# Fitting a nanobody to the face of a four-helix bundle

A helical surface that mixes charged and nonpolar side chains poses a chemical problem: a binder must cover the greasy patches without stripping water from charges it cannot pair. This site on a bacterial four-helix bundle protein was such a surface, with leucines and phenylalanines lying among glutamates, lysines and an arginine on the helices and a neighbouring loop.

Target sequence: MTIKTKFDLEERTTEFAKSVIHLCKTLPFSPINERLISQLVGAAGSIGANYREANDALGKKDFLQRMRISRREAKETIHWLELIAEANENKRQEIELLYQEATELKKILSAIINKTEAINQSIS

Starting nanobody: QLQLVESGGGLVQAGGSLRLSCTASGSAYLWGWFRQGPGKEREFVAVIPVISGSTYYVDSVKGRFTISRDNAKNTLYLQMNSLKSEDTAVYYCAATRTSDLEIEYWGKGTRVTVSS

Predicted structure:
């Protein structure tokens, strides 16, 4: 029996970005962390922002474009998480949890894109 | 392997309170409480994403139950107030390392009985 969490994907991406923000608030203020935090927060927030834009798309082509951007932001988020873990070893355990969630988000977004592309190919 | 051990269940009068505890052997992205009443399927009660601390509840317990955690003890709590007979269930601590649709780790459960 599958027992689901309460989150839809819009809520899940928002909750992920909140978790990134909370982690970043605990990091020491330094030039390295300032740069990494700026990049990480931007990419993490953009996952959900672009997913929400895709849900408002006017057609399949626009939907796929926005979904691909959301997936790209998930990939970039994973990269920044690896770097921020290198810079902040004492937070590695928490950062690993975020890394795993970002990886799952990327997989989910990829599955949606692939399914949508497959439907389009079957019709044509 | 993440291990989860619940405690704090028991018999309580309707309107009363109980506090459940769950100690974990490791880290999780989401922690939560699920319950299974007599003859019913296991249902979501409350969940807390570990890093953000945001709390989420099933509608039937909002305002009565509070989920919280103690990071130093790696312990999850469920404060249950204004208990009703329909809250009678085995309560399970649950955890997953992502917001996956399927819960990866379950405790053995602790029984809560609410008498009228």
């Amino acid at each position: 029996m599958t027992i689901k969490t309460k989150f839809d994907l819009e809520e899940r991406t928002t909750e992920f970005a909140k978790s990134v923000i909370h982690l970043c608030k605990t990091l020491p203020f330094s030039p390295i962390n300032e740069r990494l935090i700026s990049q990480l927060v931007g990419a993490a927030g953009s996952i959900g922002a672009n997913y929400r834009e895709a849900n408002d798309a006017l057609g399949k082509k626009d939907f796929l474009q926005r979904m691909r951007i959301s997936r790209r932001e998930a990939k970039e988020t994973i990269h920044w998480l690896e770097l921020i873990a290198e810079a902040n070893e004492n937070k590695r355990q928490e950062i690993e949890l975020l890394y795993q969630e970002a990886t799952e988000l990327k997989k989910i977004l990829s599955a949606i894109i692939n399914k949508t592309e497959a439907i389009n190919q079957s019709i044509s | 392997q993440l291990q989860l051990v619940e405690s704090g269940g028991g018999l309580v009068q309707a309107g009363g309170s109980l506090r459940l505890s769950c100690t974990a052997s490791g880290s999780a992205y989401l922690w939560g409480w699920f319950r299974q009443g007599p003859g019913k399927e296991r249902e979501f009660v409350a969940v807390i994403p570990v890093i953000s601390g945001s709390t989420y509840y099933v509608d039937s317990v909002k305002g009565r139950f509070t989920i919280s955690r103690d990071n130093a003890k790696n312990t999850l709590y469920l404060q249950m107030n204004s208990l009703k007979s329909e809250d009678t269930a085995v309560y399970y601590c649950a955890a997953t390392r992502t917001s996956d649709l399927e819960i990866e780790y379950w405790g053995k459960g602790t029984r809560v009985t609410v008498s009228s």

All structures and binding outcomes here were computer predictions, not measurements. Residues are numbered sequentially along each chain, not by an antibody scheme. Each round mutated the baseline, meaning the best binder so far.

## Round 1: Ser52 to Met and Ile103 to Leu

With Ser52 changed to Met and Ile103 to Leu, the binder was predicted to grip the target far less tightly. Ser52 had hydrogen-bonded to target Glu15 and rested against Lys18 and Ser19, while Ile103 had only grazed target Ile3. The variant could not be placed reliably. Crowding by methionine was plausible, but the two effects were not separated.

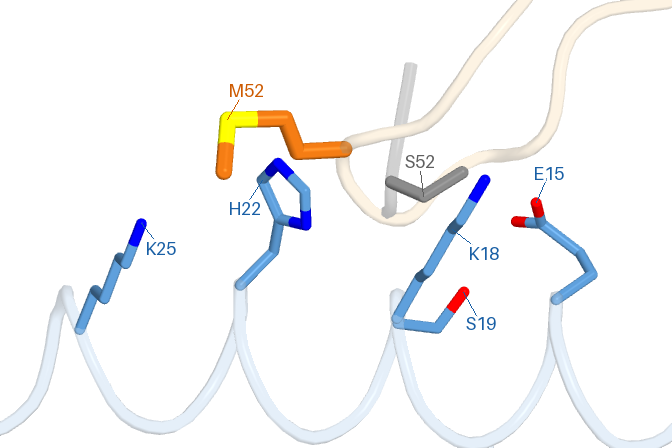
Ser52 to Met, overlaid on the earlier pose near target Glu15, Lys18 and Ser19, with the old side chain gray, the new one orange and target residues blue. In every panel, a dashed line is a polar contact in that particular model; the text follows the consensus of the predictions, so the two can differ.

## Round 2: Leu101 to Ile

Leu101 to Ile was computed to be roughly binding-neutral. Leucine had leaned on target Lys4, whereas isoleucine just brushed Ile3 and Thr5. Binder Thr98 gained contact with target Glu101, perhaps compensating. The mutation was not kept.

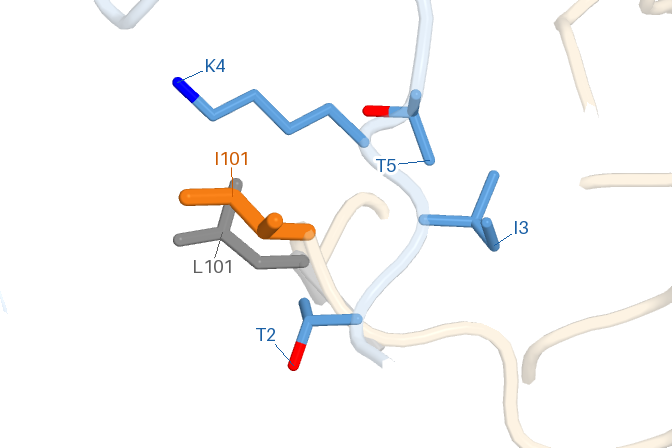
Leu101 to Ile beside target Ile3, Lys4 and Thr5.

## Round 3: Tyr56 to Thr

Next came Tyr56 to Thr, which worsened predicted binding. Tyrosine had lain against target Phe7 and hydrogen-bonded to Glu15. The variant's position was uncertain, but threonine, despite its hydroxyl, was probably too short to do both jobs.

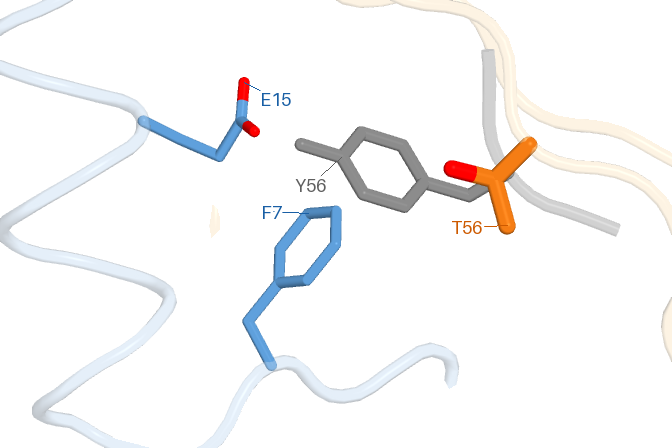
Tyr56 to Thr with target Phe7 and Glu15.

## Round 4: Pro49 to Asp

Against the baseline, Pro49 to Asp was predicted to make a much poorer binder. Proline had nestled against target Phe7 and Glu15. No dependable complex emerged with aspartate, which would presumably bring a negative charge up to an aromatic ring and another carboxylate.

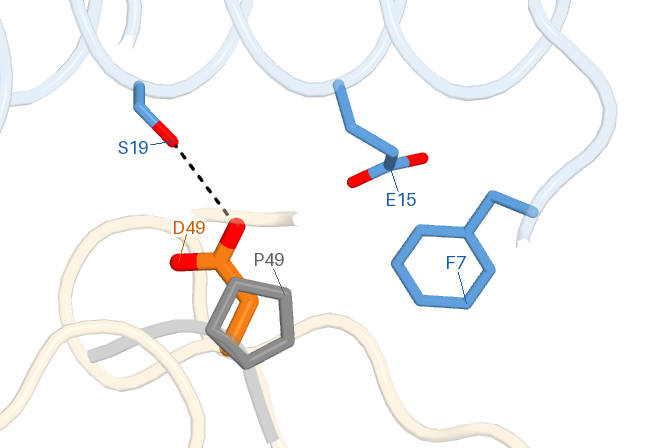
Pro49 to Asp near target Phe7, Glu15 and Ser19.

## Round 5: Ser99 to Glu

The binder bearing Ser99 to Glu fell far below the baseline in predicted binding. Serine had made backbone hydrogen bonds with target Arg12 and Glu101, and its hydroxyl also bonded to Glu101. The variant had no trustworthy placement. Repulsion from target Glu15 and Glu101 may have outweighed any attraction to Arg12.

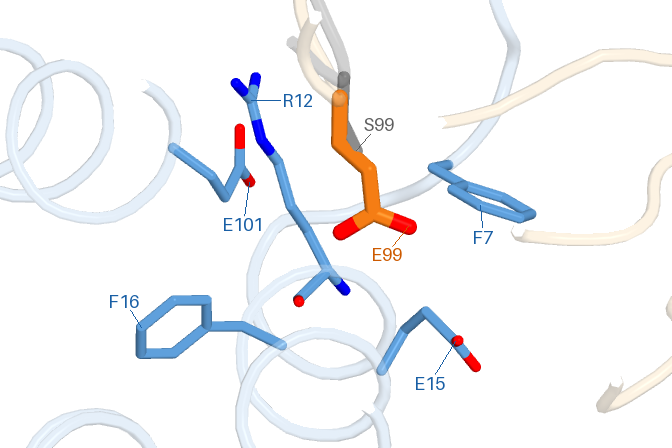
Ser99 to Glu among target Arg12, Glu15 and Glu101.

## Round 6: Thr98 to Arg

In the modelled complex, Thr98 to Arg was a strongly affinity-reducing change. Threonine had sat against target Gln100 and Glu104. Arginine might seem a natural partner for that glutamate, yet no convincing arrangement resulted. Its length, or its charge near target Arg12, may have interfered.

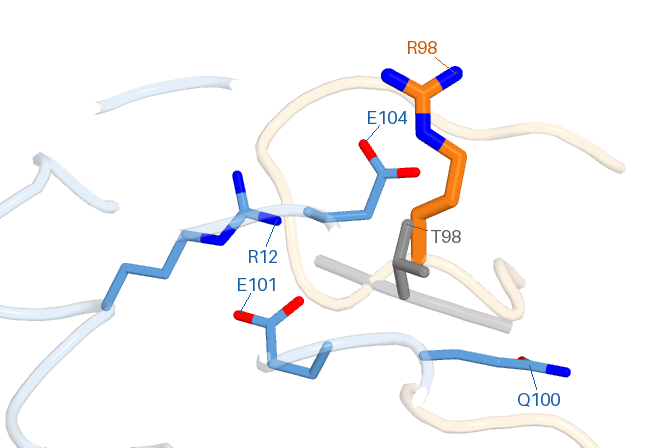
Thr98 to Arg near target Arg12, Gln100 and Glu104.

## Round 7: Ile51 to Lys

The Ile51 to Lys form was predicted to hold the target much more loosely. Isoleucine had bridged the target's helices, touching Ser19, Glu94 and Leu98. Lysine's contacts could not be established, but partly burying its charge would probably be costly, even near target Glu94.

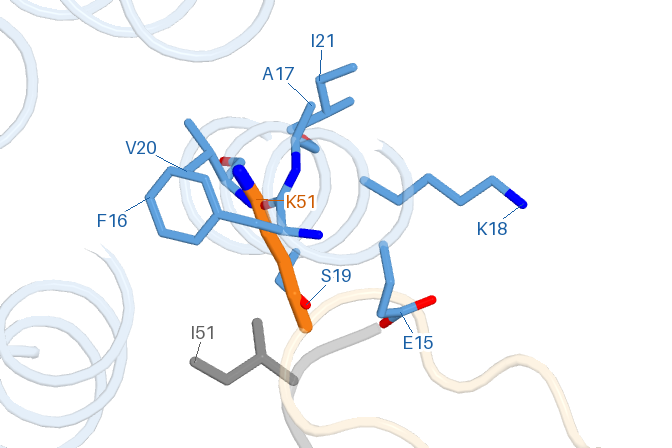
Ile51 to Lys, overlaid on the earlier pose beside target Glu15, Phe16 and Ser19.

## Round 8: Ser27 to Ile and Ser52 to Arg

Ser27 to Ile with Ser52 to Arg was a large loss for predicted binding. The serines had hydrogen-bonded to target Gln93 and Glu15, respectively, and the variant found no clear binding position. Both mutations traded a small hydroxyl-bearing side chain for bulk, so either could have been responsible.

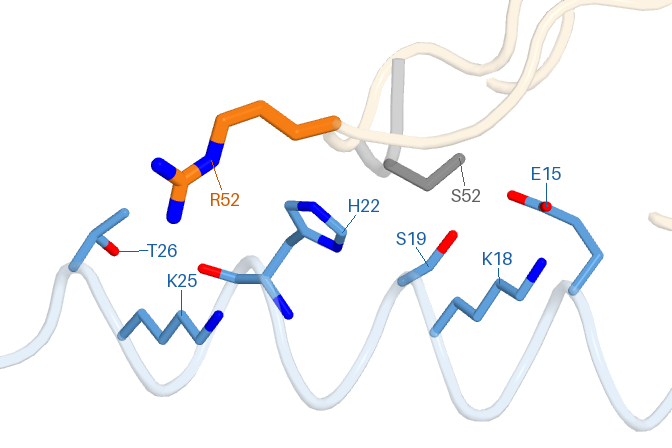
Ser52 to Arg, overlaid on the earlier pose near target Glu15, Lys18 and His22.

## Round 9: Ile51 to Leu and Leu101 to Ile

Consider Ile51 to Leu with Leu101 to Ile, which sharply worsened computed binding. Neither Ile51's contacts across the helices nor Leu101's with target Lys4 had a reliable counterpart. Since Leu101 to Ile alone had been about neutral, suspicion fell on position 51, where leucine's different branching may have fitted poorly.

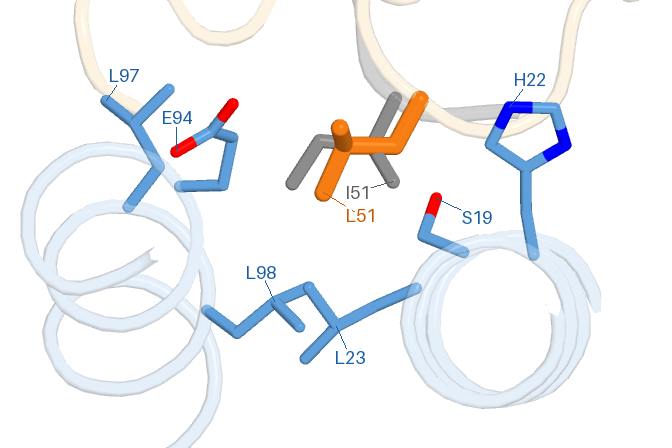
Ile51 to Leu among target Ser19, Leu23, Glu94 and Leu98.

## Round 10: Ser99 to Met

Relative to the baseline, still the starting design, Ser99 to Met was predicted to give a far better binder. Methionine gave up the hydroxyl bond to target Glu101 but kept the backbone bonds, and its packing extended beyond target Arg12 to Phe7 and Glu15. A flexible, uncharged chain could apparently fill this space without the repulsion suspected for glutamate.

Along the target's loop, binder Leu101 gained contact with Thr5 and Phe7. Binder Phe44 shifted from target Lys6 to Lys4, while binder Phe34 and Arg42 released target Ile3. This variant became the baseline.

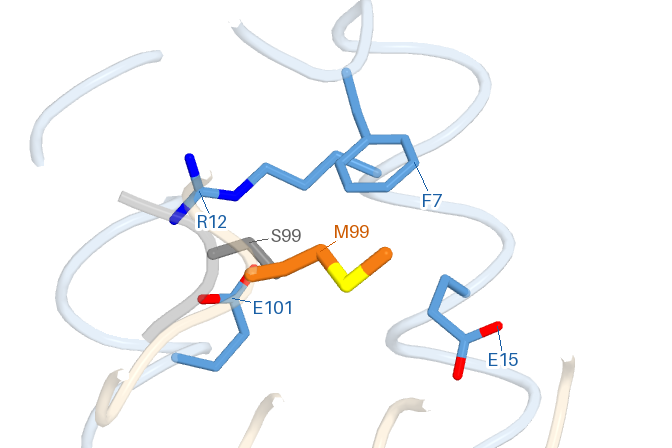
Ser99 to Met with target Phe7, Arg12, Glu15 and Glu101.

## Round 11: Ile51 to Leu and Met99 to Ser

The binder carrying Ile51 to Leu and Met99 to Ser was computed to underperform the baseline by a wide margin. Its placement was doubtful. It had surrendered both Met99's packing and Ile51, which by now also touched target Leu23. Undoing the previous gain could alone explain the drop, so the round said little about leucine.

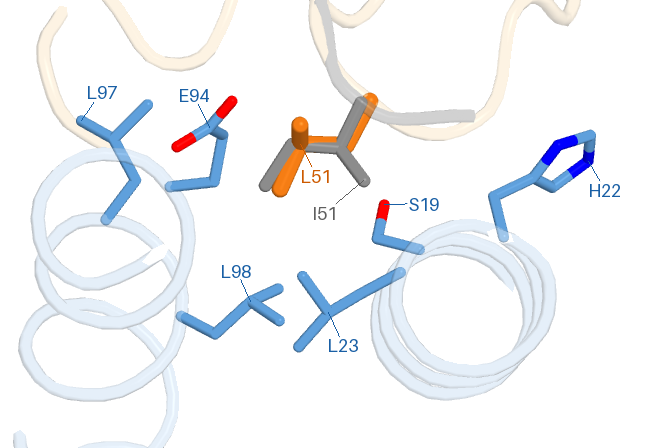
Ile51 to Leu near target Ser19, His22, Leu23 and Leu98.

## Round 12: Ile51 to Tyr

Ile51 to Tyr greatly reduced the modelled affinity of the complex. No credible arrangement replaced isoleucine's fit against target Ser19, Leu23, Glu94 and Leu98. The ring was probably too large for a recess that, judging also from lysine and leucine, selected for shape as well as nonpolar character.

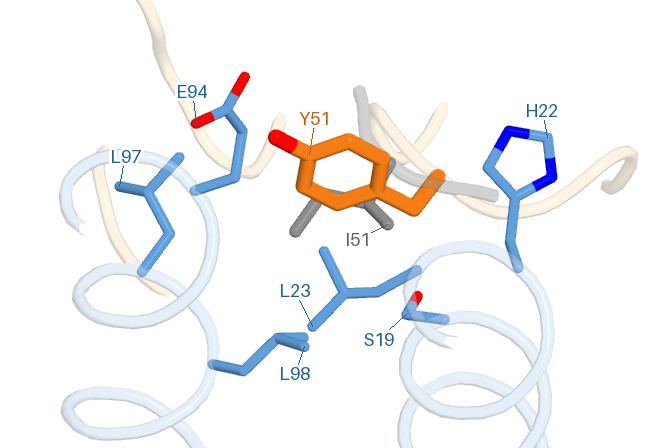
Ile51 to Tyr among target Ser19, Leu23, Glu94 and Leu98.

## Round 13: Trp31 to Met

The Trp31 to Met form was predicted to grip the target more tightly. Neither residue touched the target consistently, so contacts did not explain the gain. A smaller side chain may have let the binding loops settle differently. Met31 joined Met99 in the baseline.

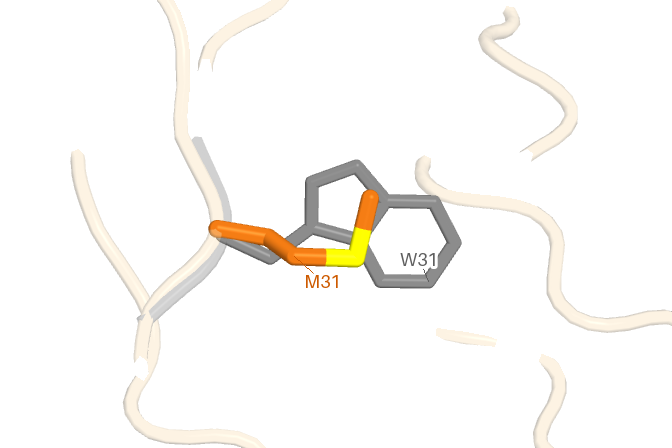
Trp31 to Met, with no target residue close enough to draw.

## Round 14: Ser54 to His

Ser54 to His was a loss for computed binding. Serine had hydrogen-bonded to target Glu15, whereas histidine merely skimmed Glu15 and Lys18. Binder Ser52 also lost its packing against target Lys18 and His22, as did binder Arg97 against target Gln100. The ring seemingly both missed the bond and disturbed the surrounding fit.

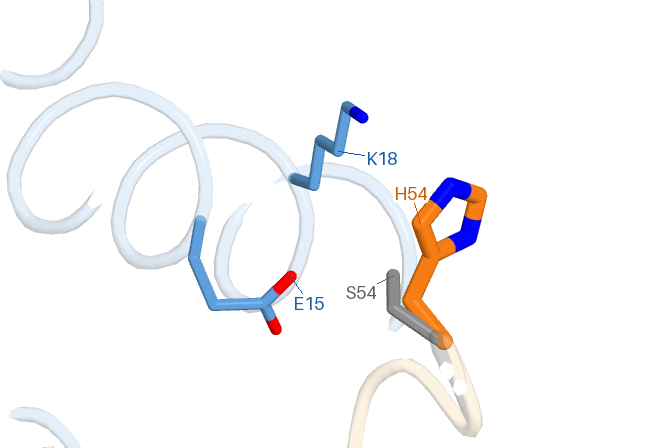
Ser54 to His beside target Glu15 and Lys18.

## Round 15: Thr96 to Ser and Thr98 to Leu

Consider Thr96 to Ser with Thr98 to Leu, which improved predicted binding. Position 96 made no lasting target contact in either form. Thr98 had touched only target Glu104 in this baseline, while leucine also reached Gln100, which binder Arg97 released. Leucine may have covered the hydrocarbon portions of those side chains without arginine's charge, although neither mutation was tested alone. Both were carried forward.

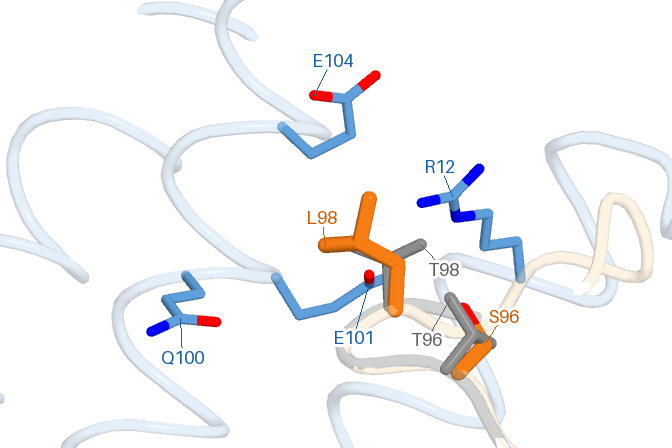
Thr96 to Ser and Thr98 to Leu, with target Arg12, Gln100, Glu101 and Glu104.

## Round 16: Tyr29 to Gln

Against this baseline, Tyr29 to Gln was predicted to leave a far poorer binder. Tyrosine had hydrogen-bonded to target Ser19 while covering target Leu97, Leu98 and Glu101. Glutamine engaged only Leu97, touching it and bonding to its backbone. Binder Phe44, Pro49 and Ile51 also lost contact with target Lys4, Glu15 and Leu23, respectively. The new bond apparently could not replace a broad ring spanning the helices.

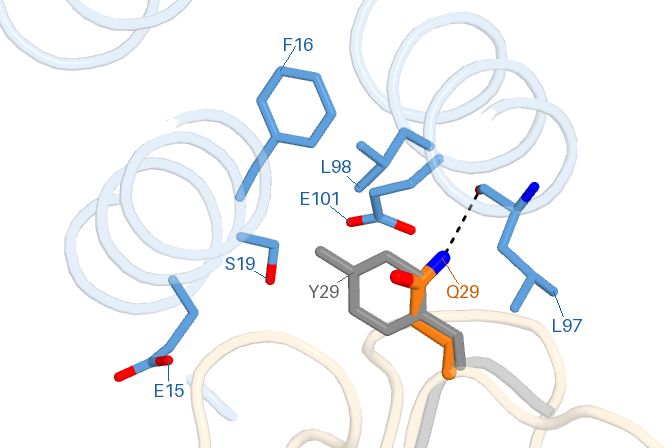
Tyr29 to Gln with target Ser19, Leu97, Leu98 and Glu101.

## Round 17: Ser52 to His

The binder bearing Ser52 to His fell far short of the baseline in predicted binding. Histidine kept serine's bond to target Glu15 and its contacts with Lys18 and Ser19, and added packing against Glu15 and His22. However, binder Ser54 lost its bond to target Glu15, binder Pro49 lost contact with that residue, and binder Phe44 left target Lys4. The larger side chain seemed to gain contacts at the expense of others.

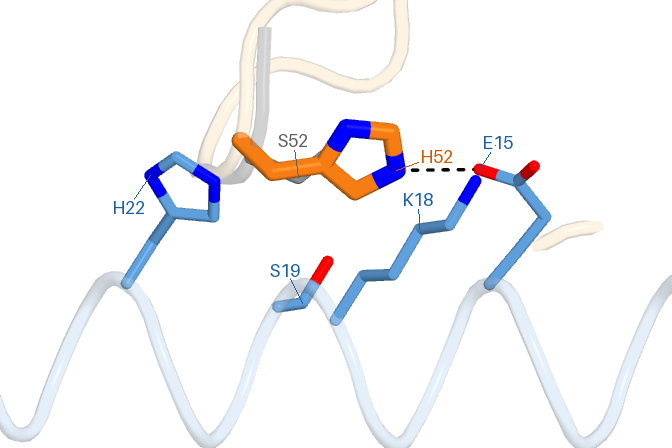
Ser52 to His among target Glu15, Lys18, Ser19 and His22.

## The combination of Trp31 to Met, Thr96 to Ser, Thr98 to Leu and Ser99 to Met

The best design was that of round 15, which carried these four mutations. It was predicted to bind far better than the start, and its interface was modelled with confidence.

Final nanobody: QLQLVESGGGLVQAGGSLRLSCTASGSAYLMGWFRQGPGKEREFVAVIPVISGSTYYVDSVKGRFTISRDNAKNTLYLQMNSLKSEDTAVYYCAASRLMDLEIEYWGKGTRVTVSS

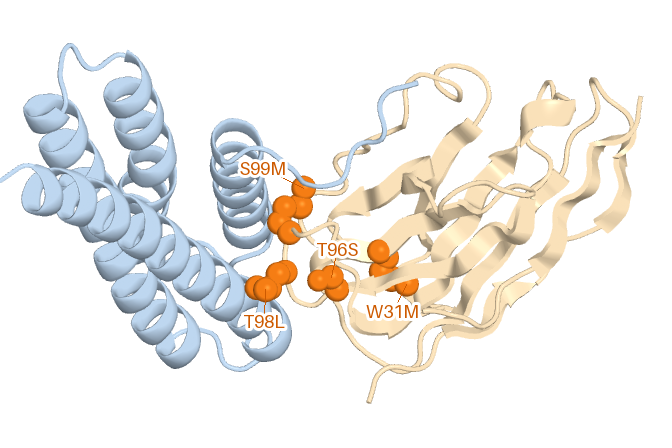
The final complex, with the target pale blue, the binder pale orange and side chains that differ from the start as orange spheres.

The predictions favored uncharged side chains of well-matched shape, even against this charged surface. Across the helices, they favored aromatic Tyr29 over target Leu97 and Leu98, with beta-branched Ile51 wedged nearby. Around target Glu15, they favored small hydrogen-bond donors at binder positions 52 and 54, compact Pro49, and Tyr56, which also covered target Phe7. Long, nonpolar Met99 gave the largest isolated gain, lying against target Phe7, Arg12 and Glu15. Binder Leu98 with Ser96 helped as a pair, Met31 helped without steady contact, and binder Leu101 lined the target's loop, where isoleucine had been tolerated.

The predictions disfavored acids at binder positions 49 and 99, arginine at 98, added bulk at 52 or 54, loss of the ring at 29 or 56, and every replacement tried for Ile51.